Side-chain changes in a nanobody against a LysR family regulator

The target is a LysR family transcriptional regulator from Rhodocyclales, possibly just one domain of it.

Target sequence: MPYDLVDLKLLAAIAQHGTLKEAAAQNCLASSSASQRLNKLESALGVALFVRHRRGLELTSAGKVALHHAGIVLNTISQIEDEISPYTGTDYGH

Starting nanobody, numbered sequentially rather than by an antibody scheme: QVQLVESGGGLVQAGGSLRLSCAASGFTFYVADMYWYRQAPGKEREWVAAISPGGRRTEYADSVKGRFTISRDNAKNTVYLQMNSLKPEDTAVYYCYVKWRGDYWGQGTQVTVSA

A model of the two together, with the target as the first chain:
Amino acid sequence: MPYDLVDLKLLAAIAQHGTLKEAAAQNCLASSSASQRLNKLESALGVALFVRHRRGLELTSAGKVALHHAGIVLNTISQIEDEISPYTGTDYGH
Amino acid sequence: QVQLVESGGGLVQAGGSLRLSCAASGFTFYVADMYWYRQAPGKEREWVAAISPGGRRTEYADSVKGRFTISRDNAKNTVYLQMNSLKPEDTAVYYCYVKWRGDYWGQGTQVTVSA
Repeated sequence: MPYDLVDLKLLAAIAQHGTLKEAAAQNCLASSSASQRLNKLESALGVALFVRHRRGLELTSAGKVALHHAGIVLNTISQIEDEISPYTGTDYGH
Repeated sequence: QVQLVESGGGLVQAGGSLRLSCAASGFTFYVADMYWYRQAPGKEREWVAAISPGGRRTEYADSVKGRFTISRDNAKNTVYLQMNSLKPEDTAVYYCYVKWRGDYWGQGTQVTVSA
């Protein structure tokens, strides 16, 4: 698989924040690493997911489709942590 | 573009319950954290509760923990706040909030708890 969960988290963070800087910070990435990951993701999918705008990065139509599916994947992954939480005795997964 | 519309507020006796709703539009709801805030007269707006995009992680202010439950329905683009065991100190305008490129607030819904 030519991309990973970090790339999907980055896609969602860029959509929410509108800038690579804020999205990279949320994902604990250097801005250059975030830019490289976005470029690799777009290359792997064969399409631009964002366009540069005066106000930041805006989703393309393909970007909206990618984001929809990324959201489903990320929510499913988070269910692992939530469903394991009762076995750890923590408040993290309420 | 981003629009948040709260409803379900009203007048209730202490010990009673209310369920607030927030209808959301104009952004990708199911990937966003959603929040409830409240503002009592003469006081600063304060955070009440937060919910993750999947709806499984929730956080609450200490003053409401155990009494309020935040939930969401991603199919309906709606966030809820179930408020139980209401106290007069819960009287406030309740606001739905999201950060989506900028800060967006609903118009608020008034909750009044009589002693």

All structures and effects described here came from computational prediction, not measurement, and may not reflect real binding.

The first variant, T28->F in CDR1 with R56->N in CDR2, was worth a look because it improved predicted binding. The binder's T28 had touched only target L67, whereas the phenylalanine also reached L59 and K64. At binder position 56, arginine had rested against target Q79 and D82. The shorter asparagine stayed against D82 and hydrogen-bonded to both the side chain and backbone of S78. The backbone of binder Y30 also gained a hydrogen bond to target N75. Either change could have driven the gain, and both were carried forward in the new incumbent.

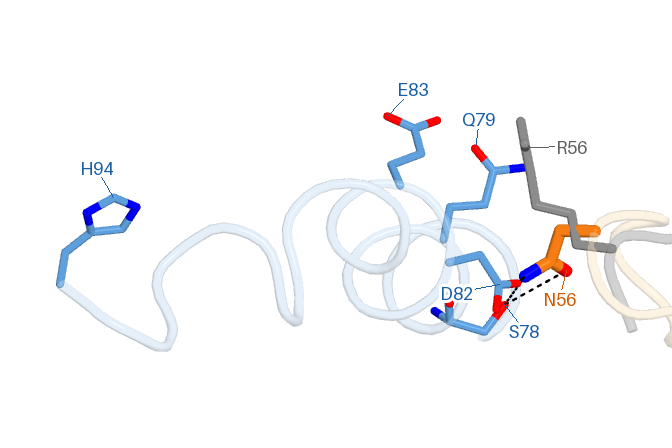
R56->N near target S78, Q79 and D82, with the old side chain in gray, the new one in orange and target residues in blue. Dashes in these pictures mark polar contacts in a single prediction; the description keeps to bonds found in a majority of the models.

In the next calculation, P53->I in CDR2 was predicted to weaken binding. The proline had only grazed target N75, while isoleucine settled against L74, and binder N74 picked up a hydrogen bond to target N75. However, binder F28 lost target L59, and binder N56 lost its bond to the target's S78 backbone. Replacing the rigid proline may have disturbed how the loops sat.

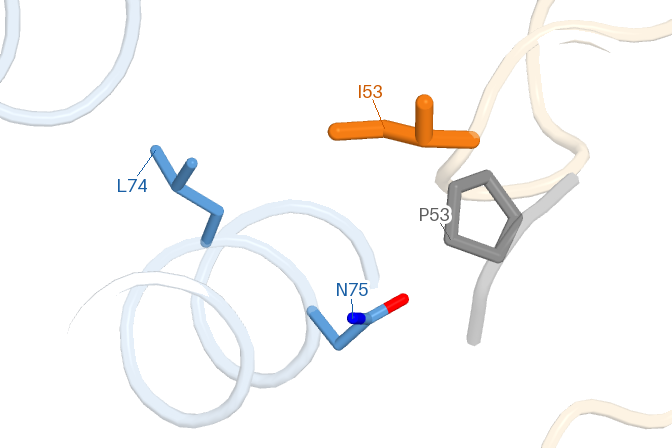
P53->I beside target L74 and N75.

With Y30->N in CDR1, the binder was expected to outperform the incumbent. The tyrosine's contact with target G71 disappeared, but the backbone hydrogen bond to N75 remained. New hydrogen bonds joined the backbone of binder G54 to target N75, and binder R101 to the backbone of target I14. A smaller residue plausibly let the binder settle better against the helix, and this variant became the incumbent.

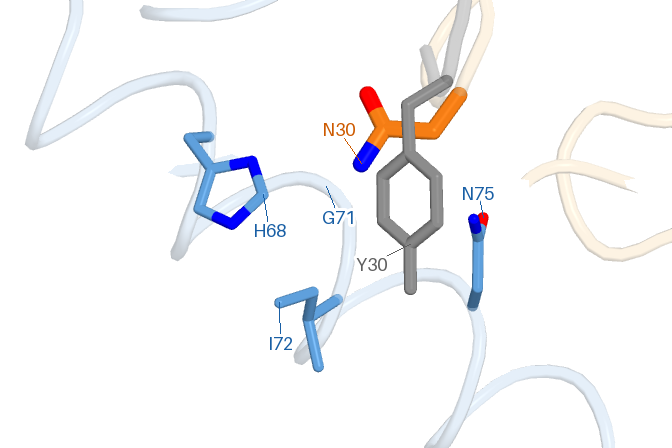
Y30->N facing target H68, G71, I72 and N75.

Two changes were then made to CDR1, F28->M and N30->D, and the predicted outcome was a large decline. Methionine kept only target L67 of the phenylalanine's partners. Aspartate merely brushed target H68 and N75, and the backbones of binder residues 30 and 54 both lost their bonds to N75. A negative charge may have been poorly accommodated there, though neither change was tested alone.

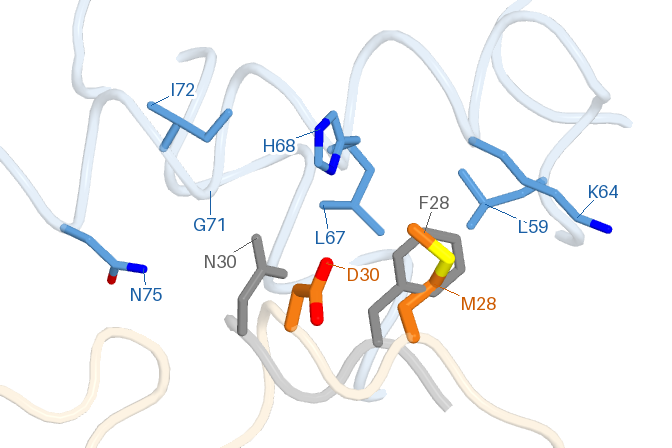
F28->M and N30->D with target L59, K64, L67, H68 and N75.

It seemed from the prediction that R101->W in CDR3, placed in the incumbent, was very unfavorable to binding. The arginine had hydrogen-bonded to the backbones of target I14, A15 and L57, paired backbone to backbone with Q16, lain against H17 and G18, and formed a salt bridge with E58. Tryptophan has neither that charge nor that set of donors. The variant could not be placed reliably on the target, so its contacts were unknown.

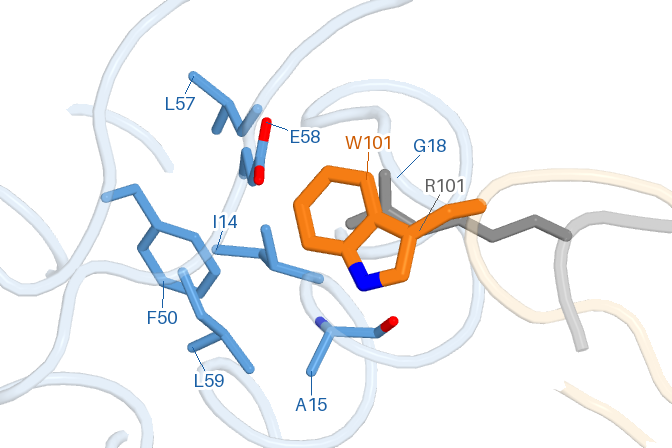
R101->W with target I14, A15, G18, L57 and E58.

For P53->T, predicted affinity declined from the incumbent. Threonine turned the proline's faint contact with target N75 into a hydrogen bond. Meanwhile, binder N56 lost hydrogen bonds to target S78 and D82, along with its contact with Q79. As with isoleucine, a local gain apparently came at the expense of the rest of CDR2.

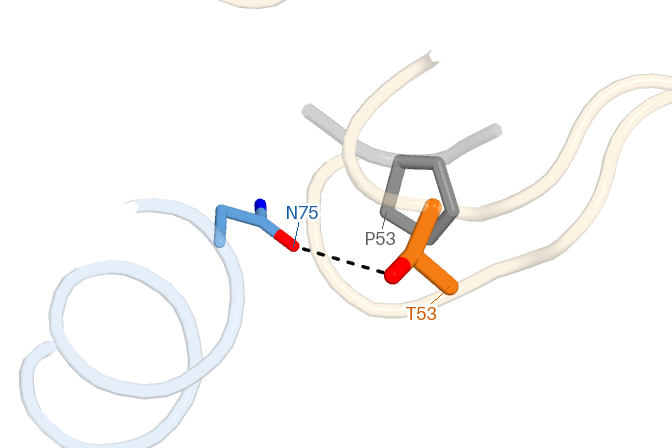
P53->T next to target N75.

The pairing of N30->Y with R101->Q deserved a look too, as it badly impaired modelled binding. Tyrosine leaned on target H68 and G71 and hydrogen-bonded to H68. Glutamine kept the arginine's contacts with target A15 through G18, but lost the E58 salt bridge and the bonds to the I14 and L57 backbones. Binder N56 also lost its contact with target Q79 and its bond to D82. This variant alone could not apportion the damage between the two changes.

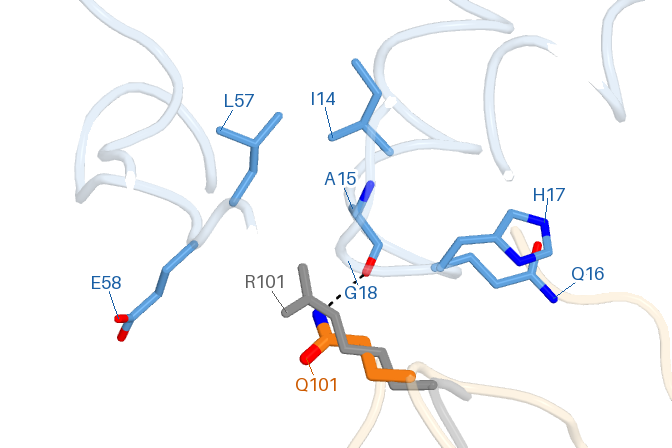
R101->Q among target I14, A15, Q16, H17, G18, L57 and E58.

On its own, the reversion N56->R was computed to weaken binding. Asparagine had hydrogen-bonded to target S78 and D82 and nestled against Q79. Arginine gave all that up for a salt bridge with E81. Other contacts went too: binder F28 with target L59, binder G54 with target N75, and binder R101 with target I14. A short, neutral amide apparently suited this stretch of helix better than a long cation, despite the acidic residues nearby.

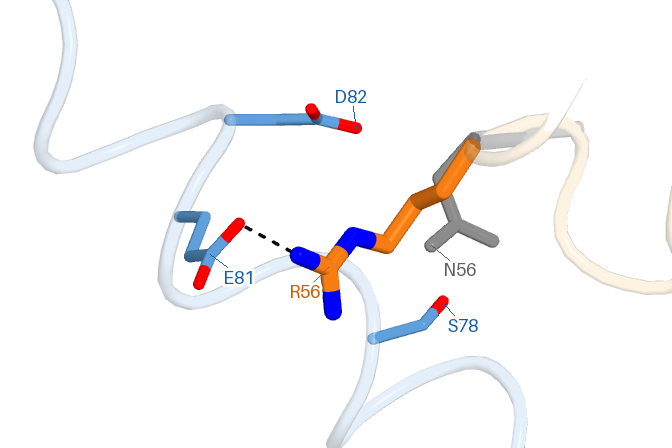
N56->R with target S78, E81 and D82, the old binder superimposed on the new pose.

With F28->S in place, the binder beat the incumbent in predicted binding. Serine touched only target L67, giving up L59 and K64, and binder N56 packed less against target S78. These losses did not explain the gain, but the aromatic ring was evidently dispensable. This variant became the incumbent, carrying S28, N30 and N56.

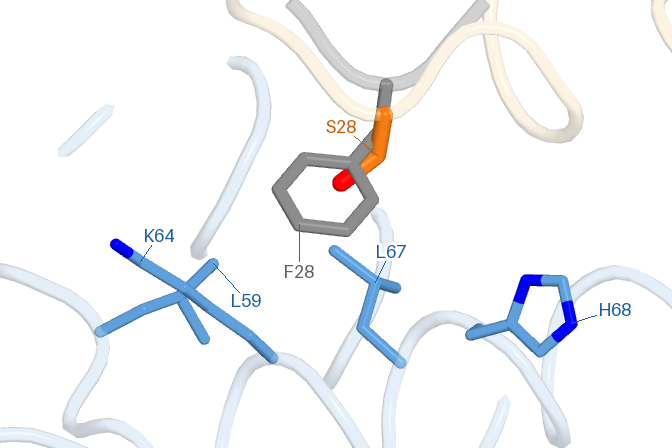
F28->S near target L59, K64, L67 and H68.

A single change, R101->Q, was made next, and the predicted outcome for binding was essentially no change. Glutamine lost the salt bridge to target E58 and the bond to the L57 backbone. It kept the bond to the A15 backbone, the backbone pairing with Q16 and the contacts with H17 and G18. The charge therefore looked optional. That cast suspicion on Y30 in the earlier pairing, although the incumbent had since changed at position 28.

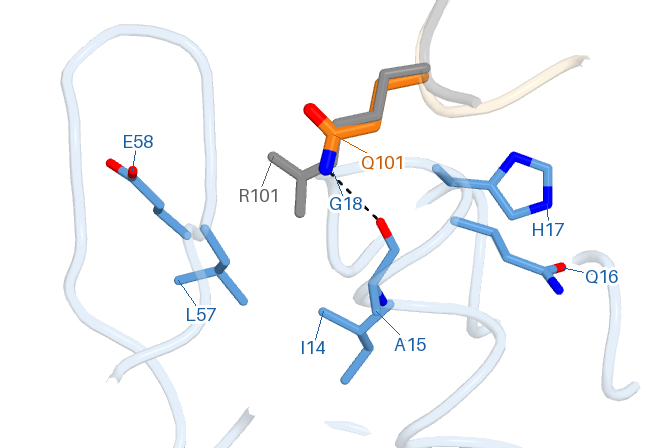
R101->Q alongside target A15, Q16, H17, G18, L57 and E58.

Placed in the incumbent, G54->Q in CDR2 appeared highly unfavorable to predicted binding. Glycine had hydrogen-bonded to target N75 through its backbone. Glutamine instead pressed against L74, N75 and S78, and that bond vanished. Binder N30 also lost its bond to target N75, while binder N56 lost a bond to target S78 and its contact with Q79. Most likely there was too little room for a side chain where the loop met the helix.

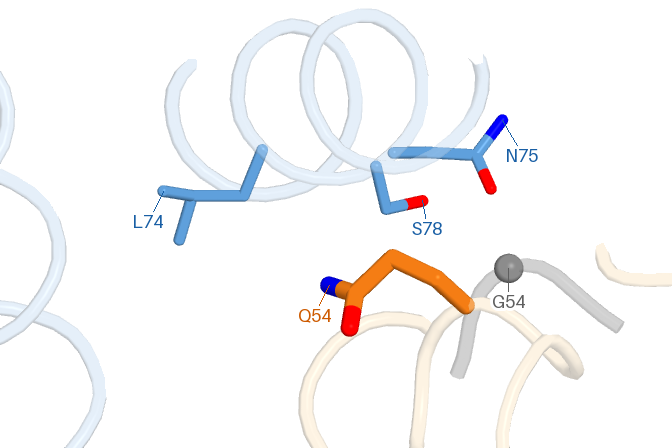
G54->Q against target L74, N75 and S78.

For P53->I combined with G54->Y, expected affinity fell far below the incumbent's. Isoleucine only skimmed target L74, N75 and S78, while tyrosine lay on L74 without the glycine's bond to N75. Binder N56 again loosened its hold on target S78 and Q79, and binder R57 lost a salt bridge with target E81. The result fit the idea of a crowded loop, without separating the two changes.

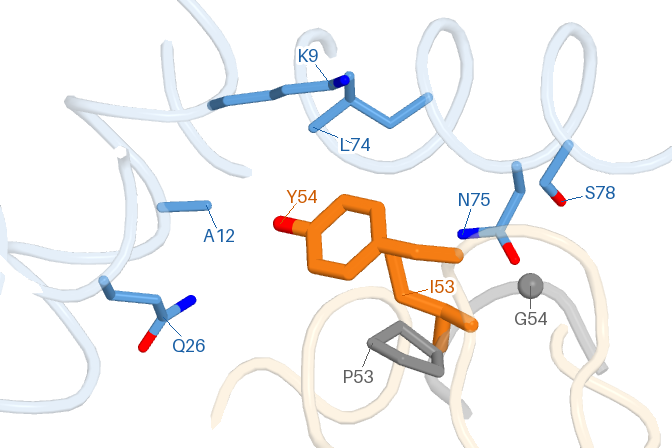
P53->I and G54->Y with target L74, N75 and S78, the old binder superimposed on the new pose.

R101->W merited another look in the S28 background, where it sharply impaired predicted binding. Tryptophan kept the backbone pairing with target Q16 and packed against G18, R55, L57 and E58, but lost the salt bridge and the bonds to the A15 and L57 backbones. Further away, binder N56 lost target Q79, and binder R57 lost its salt bridge with target D82. Since glutamine had been tolerated, the ring's bulk or the missing A15 bond seemed a likelier cause than the lost charge.

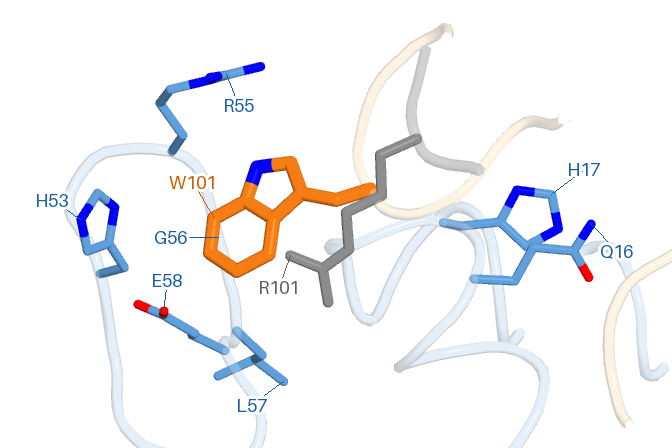
R101->W with target Q16, H17, R55, L57 and E58.

In the calculations, P53->G was predicted to weaken binding greatly. Glycine, like proline, hardly met target N75, and no other contacts shifted, so the contacts offered no explanation. With isoleucine and threonine also faring worse, a reasonable inference was that proline held CDR2 in shape, a job for which flexible glycine would be especially unsuited.

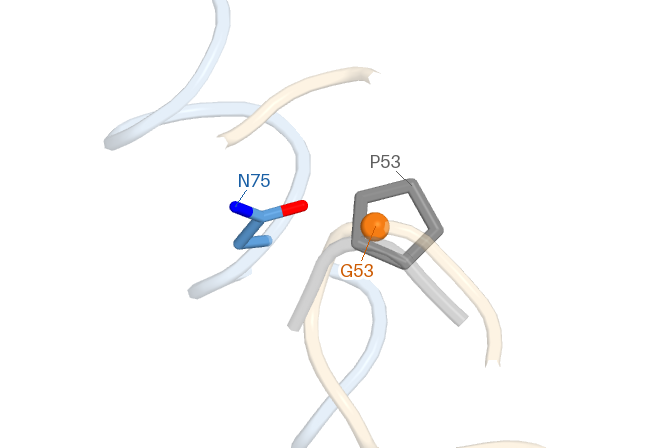
P53->G near target N75.

With N30->Y and N56->R both in place, the binder was predicted to fall well short of the incumbent. Tyrosine kept the asparagine's contacts and added packing and a hydrogen bond with target H68. Arginine traded the hydrogen bonds to target S78 and D82 for a salt bridge with D82. Binder G54 lost its bond to target N75, and binder R57 lost its salt bridges with target E81 and D82. The long side chains may have displaced their neighbors, consistent with earlier single changes that favored asparagine at each position.

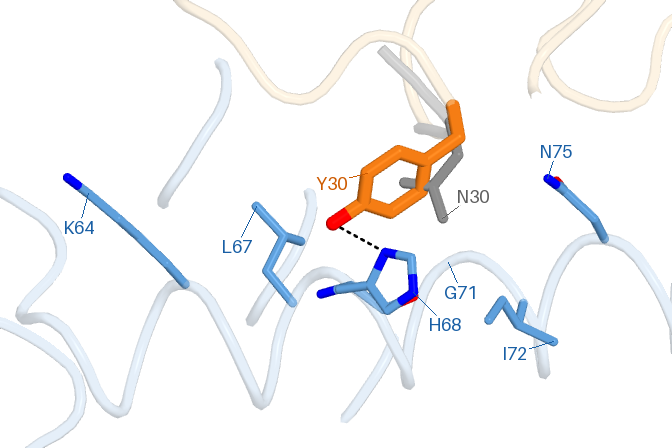
N30->Y with target L67, H68, G71 and N75.

Two changes were made to CDR2, P53->F and N56->Y, and the modelled outcome was a steep decline. Phenylalanine reached further than proline, lying against target L74 and N75. Tyrosine stayed against Q79 and D82 and hydrogen-bonded to Q79, but lost the asparagine's bonds to S78 and D82. Binder N30 lost its bond to the backbone of target H68, and binder R57 its salt bridge with target D82. Aromatic packing apparently failed to replace those polar contacts, though either change could have been responsible.

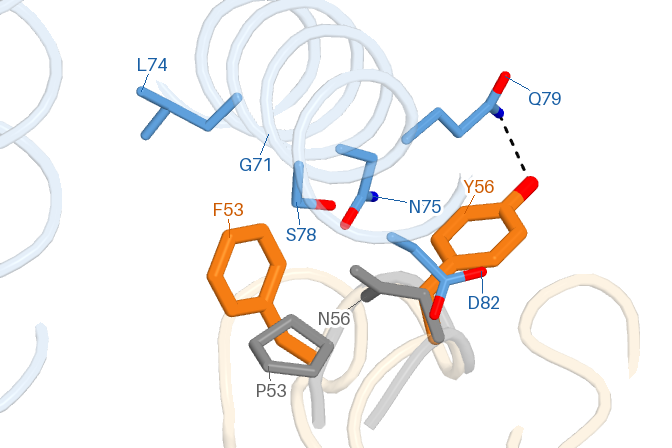
P53->F and N56->Y along target L74, N75, S78, Q79 and D82.

The best design overall differed from the start by T28->S, Y30->N and R56->N. Its predicted binding was far better, with moderate confidence in the modelled interface.

Final nanobody: QVQLVESGGGLVQAGGSLRLSCAASGFSFNVADMYWYRQAPGKEREWVAAISPGGNRTEYADSVKGRFTISRDNAKNTVYLQMNSLKPEDTAVYYCYVKWRGDYWGQGTQVTVSA

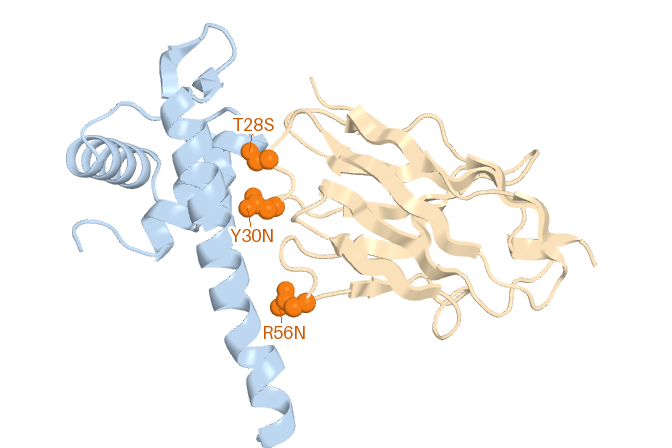
The final complex, with the target in pale blue, the binder in pale orange and side chains that differ from the start as orange spheres.

For this target, the predictions favored compact, polar binder residues along the helix running from L67 to D82. Serine sufficed at binder position 28, beside target L67. Asparagine suited position 30, bonding to the target's H68 backbone and, through its own backbone, to N75. It also suited position 56, where it bonded to target S78 and D82. Between them, the predictions favored keeping binder P53, probably for loop shape, and G54, whose backbone reached target N75.

At the target's A15 to G18 patch, binder position 101 favored a slender hydrogen-bond donor, with arginine and glutamine about equal in the final background. Several other binder residues contributed contacts but were never varied: V31 against target A12 and L67, R57 with target E81 and D82, and K99 and W100 around target Q16. The predictions argued against replacing binder P53, adding bulk at 54, or using tyrosine at 30, arginine at 56 or tryptophan at 101. New contacts from a larger side chain often came with lost hydrogen bonds elsewhere in the interface.